Side-chain edits in a minibinder for a VapC family toxin

The target is a VapC family toxin of a type II toxin-antitoxin system from Actinomycetes.

Target sequence: MVSFNGPVVYDAGALLAAERGDDRMRALHRRFLLHGISPDVPSPVLTQAWRDGSRQVGLTRLLKGCAVLPTDEEVAKHAGVLLRMSRTCDAVDAIVVATAMKYAATVVTSDPKDLQQISDAAAFHLGLVEV

Starting binder sequence: DALTRWNRAIADFEVTGDFEAFKRRLRGQGFNVSDLTEEGVFREAPRDPAAQLEFGGRLLALLAAEDYDGYEALVEEARARMDAERRRLEARRR

Computed backbone of the complex, before any changes:
């Protein structure tokens, strides 16, 4: 069930889908905005997608509706614990999961299995929407 | 347009709660839903945002206190509860 009344986090797959004009991603993003939800983008996720903003019009347009979040010490430490517990090594995925756990947010992602593996290590039922 | 069709499908889903009907409607409207699965969409019964926020908050509080044993104990307790619920559901299906 897609929650449009709760917090939302985007991973890099969501940003790339928006950049390429994916219809489902466009509709979902506009739905969030219409309901007053500004999707959160962890700053390391932005690093994965951003290269040259003058050539990335779709991504730049998407980001105007988002809140880019710095990763504070609390989230960074939690992400490190999640990597240890899940025995995985993708720091950005762990930051996405830790951010979503902090706010009980739904994550929009192109690869839900990787994120689910991390959240399952903490027995947290992460809300996921695949694009 | 695609946004209008998506919003109408979401509105119907909010009334019905029927994920398969939601997918059929989107498919009939030209959306690609072939990779969308129940496991790939946030679907846990029950998903309770307040309960998830409380659980996540308890985990974060234990990390802030550097109580790593407490963190792992809380995770094990949650996992045990999930296992017990699974066994209960399986027993009911027999």

All structures and binding effects described here are computed, not measured.

Q: The starting binder is the first template, the design that a candidate is built on and compared with. Its Gln52, in helix 3, rests against target Phe124 and hydrogen-bonds to the His125 backbone. What does Gln52Arg do?

A: The candidate is inferior by the score and has no reliable bound structure. Arginine may be too long to reproduce glutamine's backbone bond.

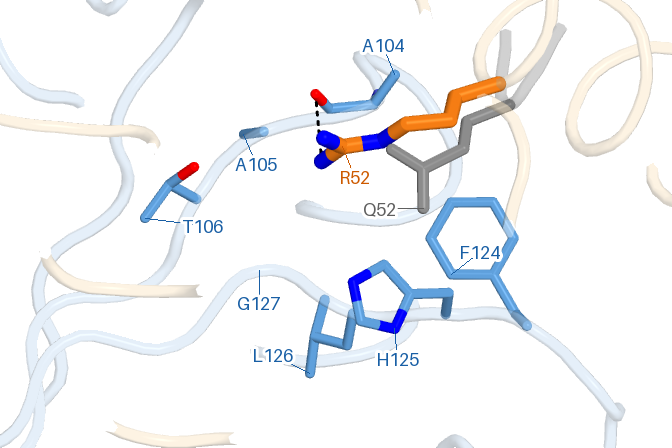
Gln52Arg near target Phe124 and His125, with the old side chain in gray, the new one in orange and target residues in blue. Throughout, dashed lines are the polar contacts of just the one model drawn; the text counts only contacts that most of the models share.

Q: Binder Ala2 in helix 1 has no lasting target contact, while Leu60 in helix 3 lies against target Glu74, His78 and Lys102. How do Ala2Phe and Leu60Lys fare together?

A: The pair is computed to be unfavorable, and the binder's placement becomes uncertain. A lysine beside target Lys102 could bring repulsion and poorer packing, but neither edit is tested alone.

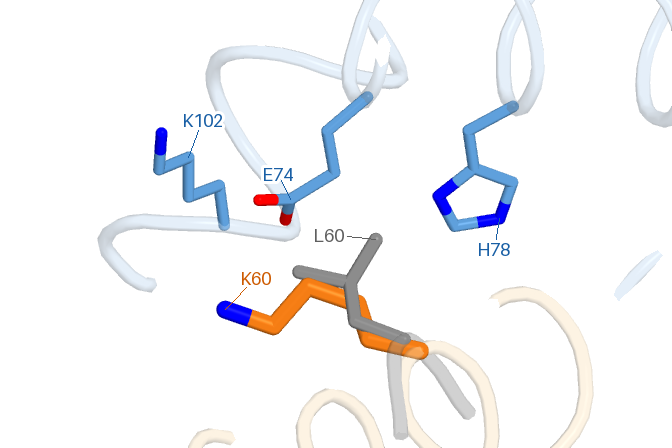
Leu60Lys with target Glu74, His78 and Lys102.

Q: Binder Gly40, in helix 3, makes no consistent contact with the target. What about Gly40Tyr?

A: By the score it is inferior, and no dependable complex emerges. The contacts do not explain why.

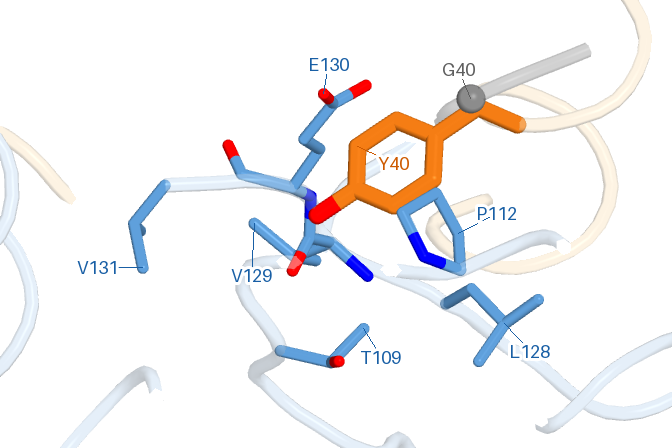
Gly40Tyr, overlaid on the template's pose, near target Pro112, Leu128 and Val129.

Q: Binder Asn7, in helix 1, grazes target Arg31. What follows from Asn7Leu?

A: The score is about unchanged, so the template stays. The binder shifts, bringing Leu7 against target Ala27 and Arg30, Leu3 against target Arg26, and Trp6 against target Asp23. Extra contacts need not mean stronger predicted binding.

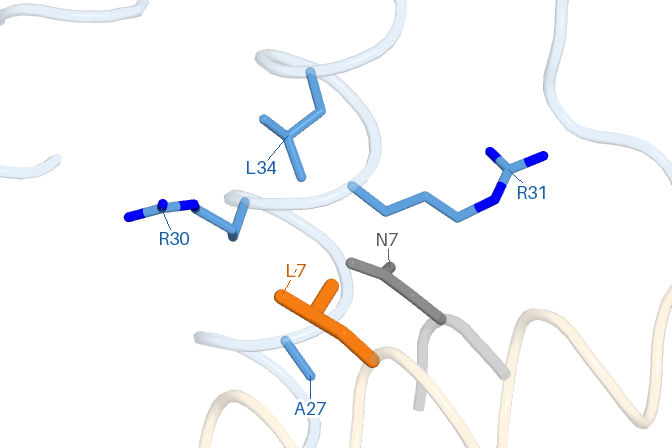
Asn7Leu with target Ala27, Arg30 and Arg31.

Q: Binder Glu72, in helix 4, forms a salt bridge with target Arg84. How does Glu72Leu compare?

A: It scores level with the template and is not kept. Leucine leans on target Met85, so nonpolar contact may make up for the lost charge pair.

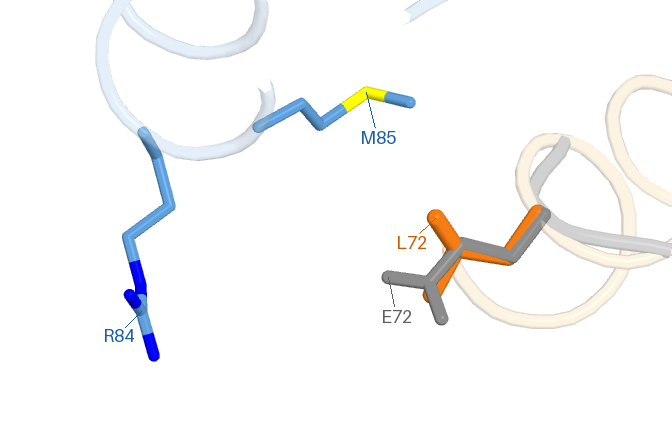
Glu72Leu with target Arg84 and Met85.

Q: Binder Pro49, in helix 3, only brushes target Ala104. What does Pro49Arg do?

A: This candidate is superior by the score and becomes the template. In a shifted pose, Arg49 lies along target Asn5, Gly6 and Ala104 and hydrogen-bonds to the backbone of Tyr103 and Ala104. The gain plausibly comes from a long side chain that can donate hydrogen bonds to backbone carbonyls, which proline cannot do.

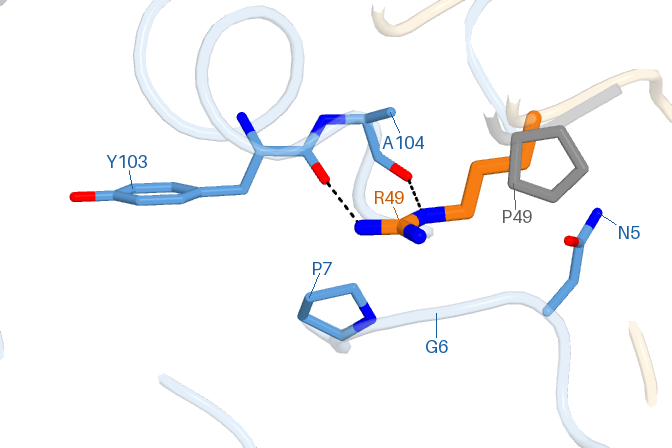
Pro49Arg with target Asn5, Gly6, Tyr103 and Ala104.

Q: Binder Phe55, in helix 3, sits against target Phe124. What happens with Phe55Leu?

A: The computed effect is neutral, and the template stands. Leucine still meets target Phe124, and binder Arg79 gains contact with target Ala123. An aromatic ring appears dispensable here.

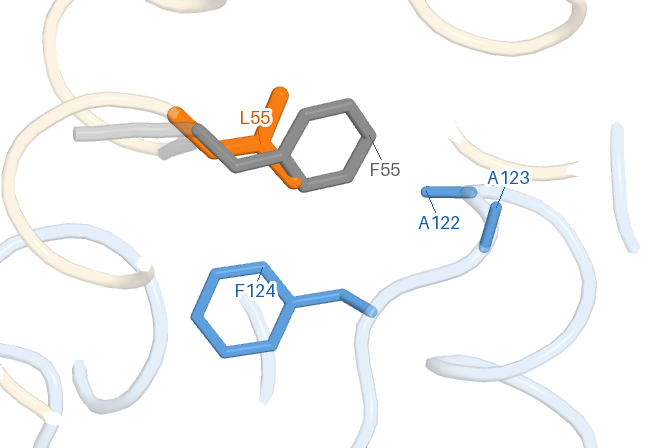
Phe55Leu with target Ala122, Ala123 and Phe124.

Q: Binder Arg47, in helix 3, hydrogen-bonds to target Thr106 and the backbone of Asn5 and Ala104, and touches Gly127. How does Arg47Phe fare?

A: It is computed to be unfavorable. The ring contacts target Val2, His125 and Gly127, and binder Gln52 reaches target Ala104. This packing probably fails to repay the lost hydrogen bonds.

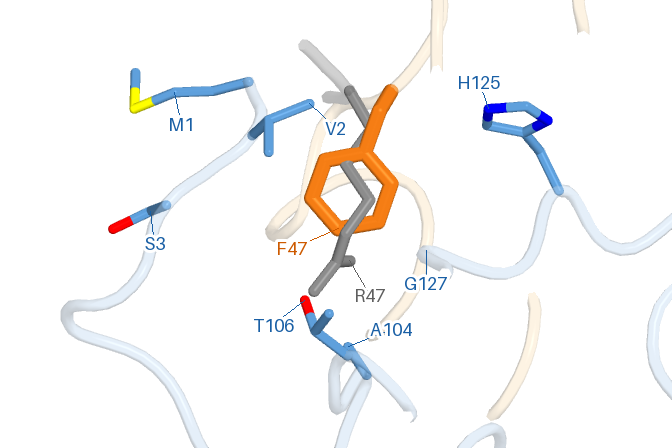
Arg47Phe with target Val2, Ala104, Thr106, His125 and Gly127.

Q: Binder Asn7 now skims target Arg24, and Val75 in helix 4 nestles against target Met85 and Ala122. What comes of Asn7Leu with Val75Leu?

A: The candidate is far inferior by the score and cannot be placed reliably. Asn7Leu was neutral on the earlier template, which suggests crowding by the larger Leu75. However, the pose has since moved, so either edit could contribute.

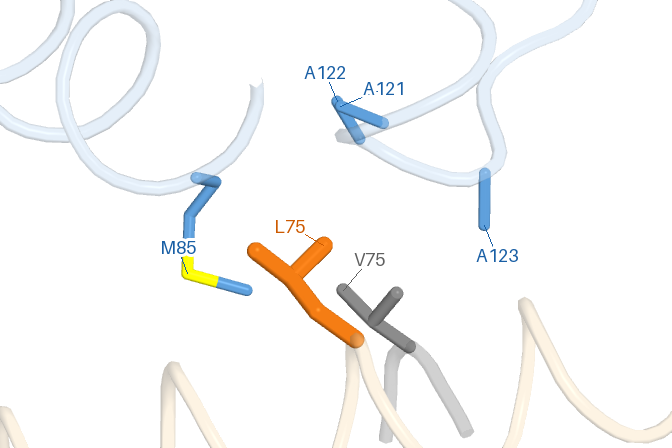
Val75Leu with target Met85 and Ala122.

Q: Binder Arg49 touches target Asn5 and Gly6 and bonds to the backbone of Tyr103 and Ala104. What is the effect of Arg49Thr?

A: The edit is computed to be strongly unfavorable, leaving no trustworthy bound model. Threonine can donate a hydrogen bond but is probably too short to reach these partners.

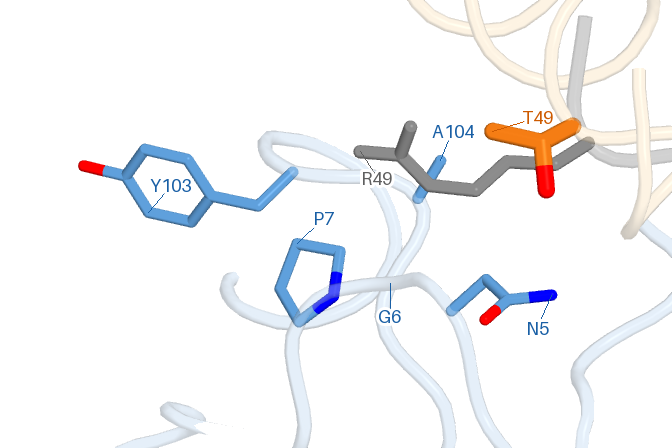
Arg49Thr with target Asn5, Gly6, Tyr103 and Ala104.

Q: Binder Glu44, in helix 3, touches and hydrogen-bonds to target Thr106. What about Glu44Gly?

A: The result is inferior by the score. The binder moves, and Gly44 makes a main-chain hydrogen bond with the backbone of target Leu126. Losing the Thr106 contact, or loosening the helix with glycine, may cost more than this bond returns.

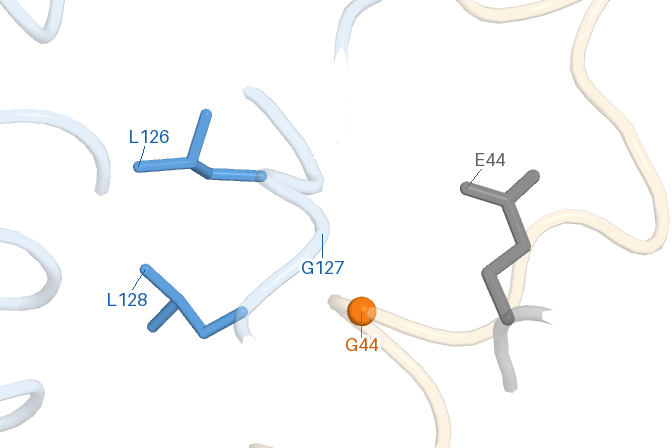
Glu44Gly, with the template overlaid on the new pose, near target Leu126, Gly127 and Leu128.

Q: Binder Leu3 in helix 1 lightly touches target Gln116, and Leu63 in helix 3 rests on target His78. How do Leu3Phe and Leu63Phe perform?

A: Together they are computed to be highly unfavorable, and the bound arrangement is unresolved. A rigid ring may fit poorly beside target His78, though the two edits cannot be separated.

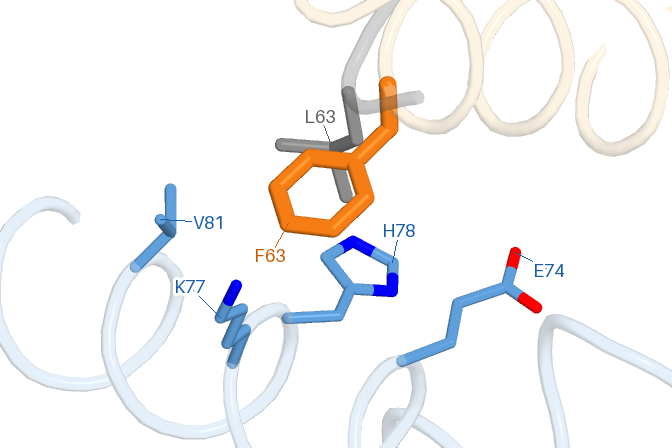
Leu63Phe with target Glu74, Lys77, His78 and Val81.

Q: Binder Glu72 pairs with target Arg84 and, in this template, also touches Met85. What does Glu72Asp do?

A: The score hardly moves, and the edit is not adopted. Aspartate keeps both interactions, so the site seems to tolerate a shorter acid.

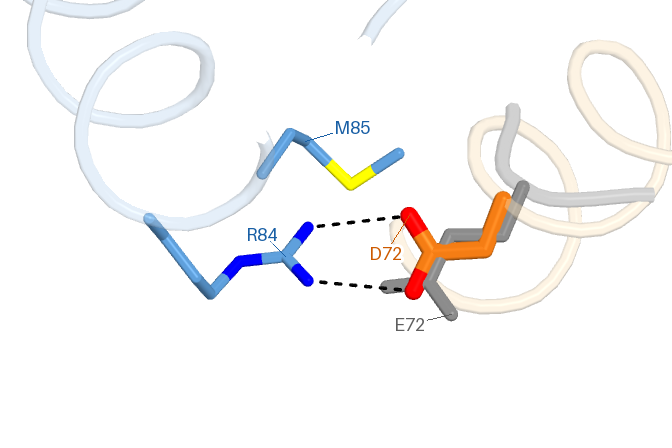
Glu72Asp with target Arg84 and Met85.

Q: Binder Arg49 bonds to the target backbone at Tyr103 and Ala104, while Ala78 in helix 4 just reaches target Ala123. What happens when Arg49Thr comes with Ala78Leu?

A: By the score the pair is far inferior, with no convincing placement on the target. Arg49Thr alone also gives a large loss, and Ala78Leu shows no sign of rescuing it.

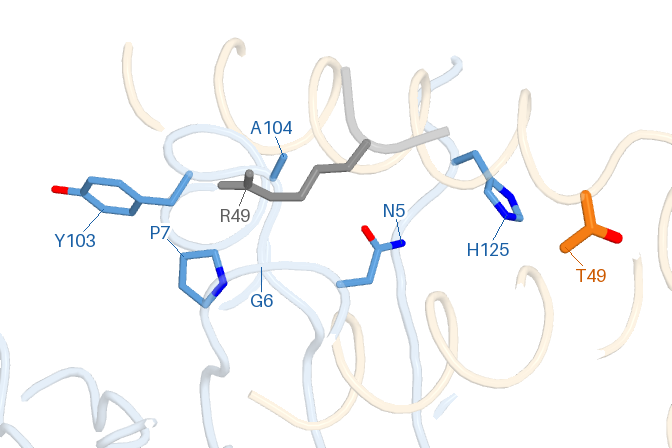
Arg49Thr, overlaid on the template's pose, near target Gly6, Tyr103 and Ala104.

Q: Binder Arg49 holds those same backbone groups, and Gln52 engages target Phe124 and the His125 backbone. How do Arg49Lys and Gln52Arg fare?

A: They are computed to be very unfavorable. Lys49 bonds to the backbone of target Gly6 instead. Arg52 bonds to the target's Ala104 backbone and touches Ala104, Phe124 and His125, but the His125 bond is gone. Binder Phe42 also meets target Phe4. The original bonds seem hard to replace, although lysine's share of the loss is unknown.

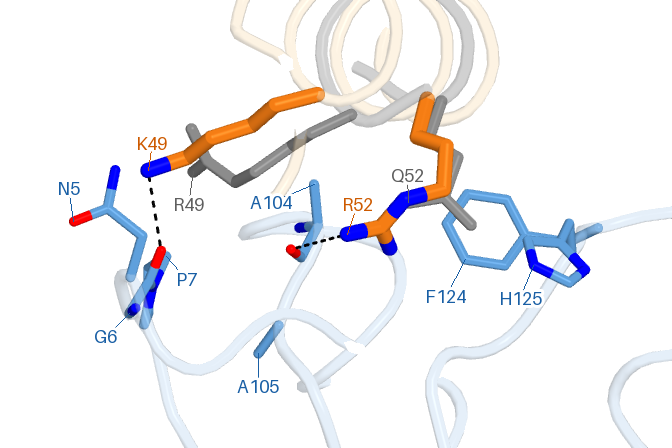
Arg49Lys and Gln52Arg with target Gly6, Ala104, Phe124 and His125.

Q: Binder Gly57, in helix 3, has no stable contact with the target. What follows from Gly57Gln?

A: The candidate is far superior by the score and takes over as the template. Gln57 hydrogen-bonds to the backbone of target Lys102. The pose adjusts, so that binder Leu3 meets target His125, and binder Arg8 touches target Pro112 and bonds to Gln116. Meanwhile, Arg49 gives up its bond to target Tyr103 and its packing against Ala104. The new backbone bond, a steadier helix and closer engagement of helix 1 may all contribute.

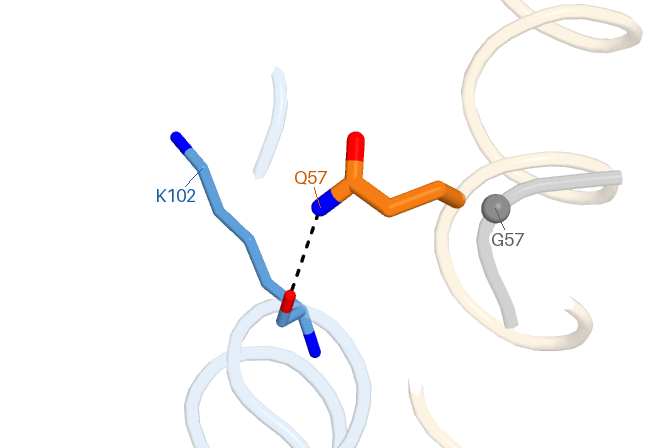
Gly57Gln with target Lys102.

Q: In binder helix 3, Pro46 has no regular target contact, and Phe55 lies against target Ala123 and Phe124. What do Pro46Arg and Phe55Leu do together?

A: The pair is computed to be favorable, and both edits enter the template. Arg46 only grazes target Val2 and Ser3, while Leu55 keeps the Phe124 contact. Binder Thr4 gains a hydrogen bond to target Gln116, and binder Arg8 reaches target Leu128. Target His125 now meets binder Asn7 in place of Leu3 and Met82. Since Phe55Leu was neutral earlier, removing a helical proline may be what helps, but neither edit is isolated on this template.

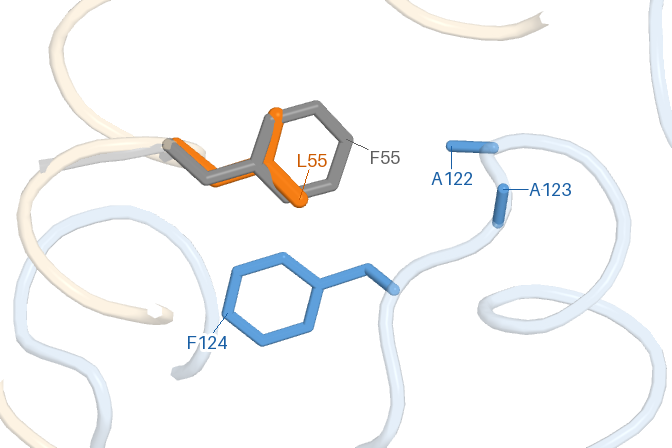
Phe55Leu beside target Ala123 and Phe124.

Q: Binder Thr4, in helix 1, hydrogen-bonds to target Gln116. How does Thr4Arg compare?

A: It is roughly equal by the score and is set aside. Arginine lies against target Gln116 and forms a salt bridge with Asp120, apparently an even trade for the hydrogen bond.

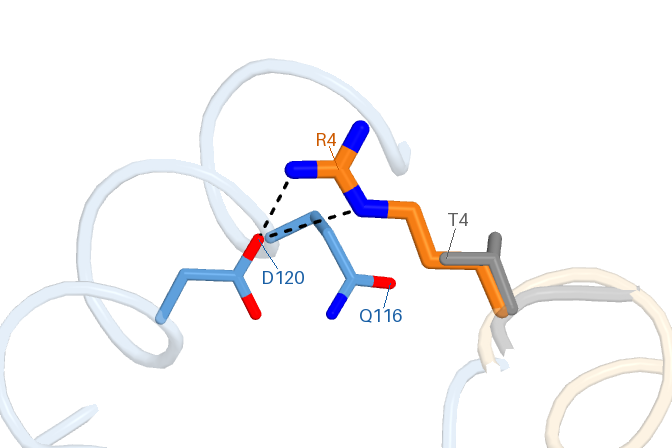
Thr4Arg with target Gln116 and Asp120.

Q: Binder Met82, in helix 4, rests against target Ala123. What about Met82Gln?

A: No appreciable change is computed, so methionine stays. Glutamine keeps the contact and adds a bond to the Ala123 backbone, while binder Val75 loses touch with target Met85. These effects may cancel.

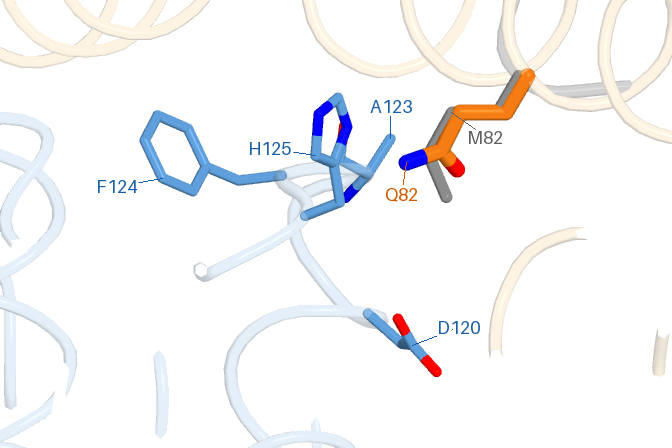
Met82Gln with target Ala123, Phe124 and His125.

The best design overall carries Pro46Arg, Pro49Arg, Phe55Leu and Gly57Gln. It is far superior to the start by the score, and its interface is predicted with confidence.

Final binder sequence: DALTRWNRAIADFEVTGDFEAFKRRLRGQGFNVSDLTEEGVFREARRDRAAQLELGQRLLALLAAEDYDGYEALVEEARARMDAERRRLEARRR

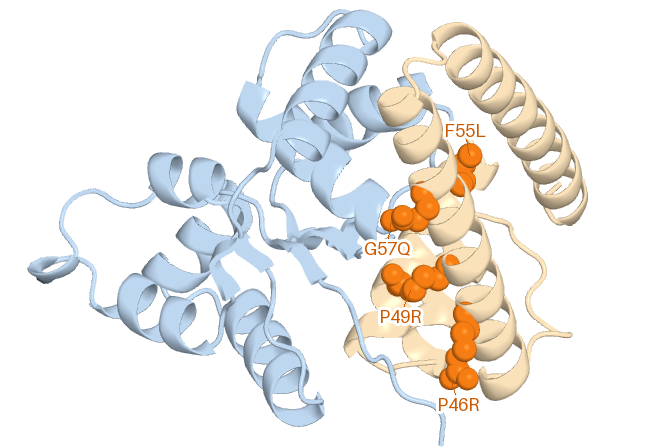
The final complex, with the target in pale blue, the binder in pale orange and side chains that differ from the start as orange spheres.

Against this target, the predictions favor long polar side chains on helix 3 that hydrogen-bond to the target's backbone: Arg49 to target Ala104, Gln52 to target His125, and Gln57 to target Lys102. They also favor keeping binder Glu44 and Arg47 over the replacements tried, although neither is among the final contacts.

Around these bonds, the models favor mostly mid-sized nonpolar side chains. Binder Leu53 covers target Tyr103 and Ala104, Leu55 meets target Phe124, Leu60 and Leu63 join Tyr71 around target His78, and Val75 sits against target Met85 and Ala122. Helix 1 widens the interface, with Thr4 and Arg8 bonding to target Gln116, Asp12 pairing with target Arg24, and Val15 lying among target Phe4, Leu28, Phe32 and Val129. Binder positions 4, 72 and 82 accept the alternatives tried without predicted gain.

The predictions disfavor threonine at binder position 49, arginine at 52, phenylalanine at 47, glycine at 44 and tyrosine at 40. Lysine at 60 and extra bulk at 63 or 75 also look risky, though that evidence comes only from paired edits.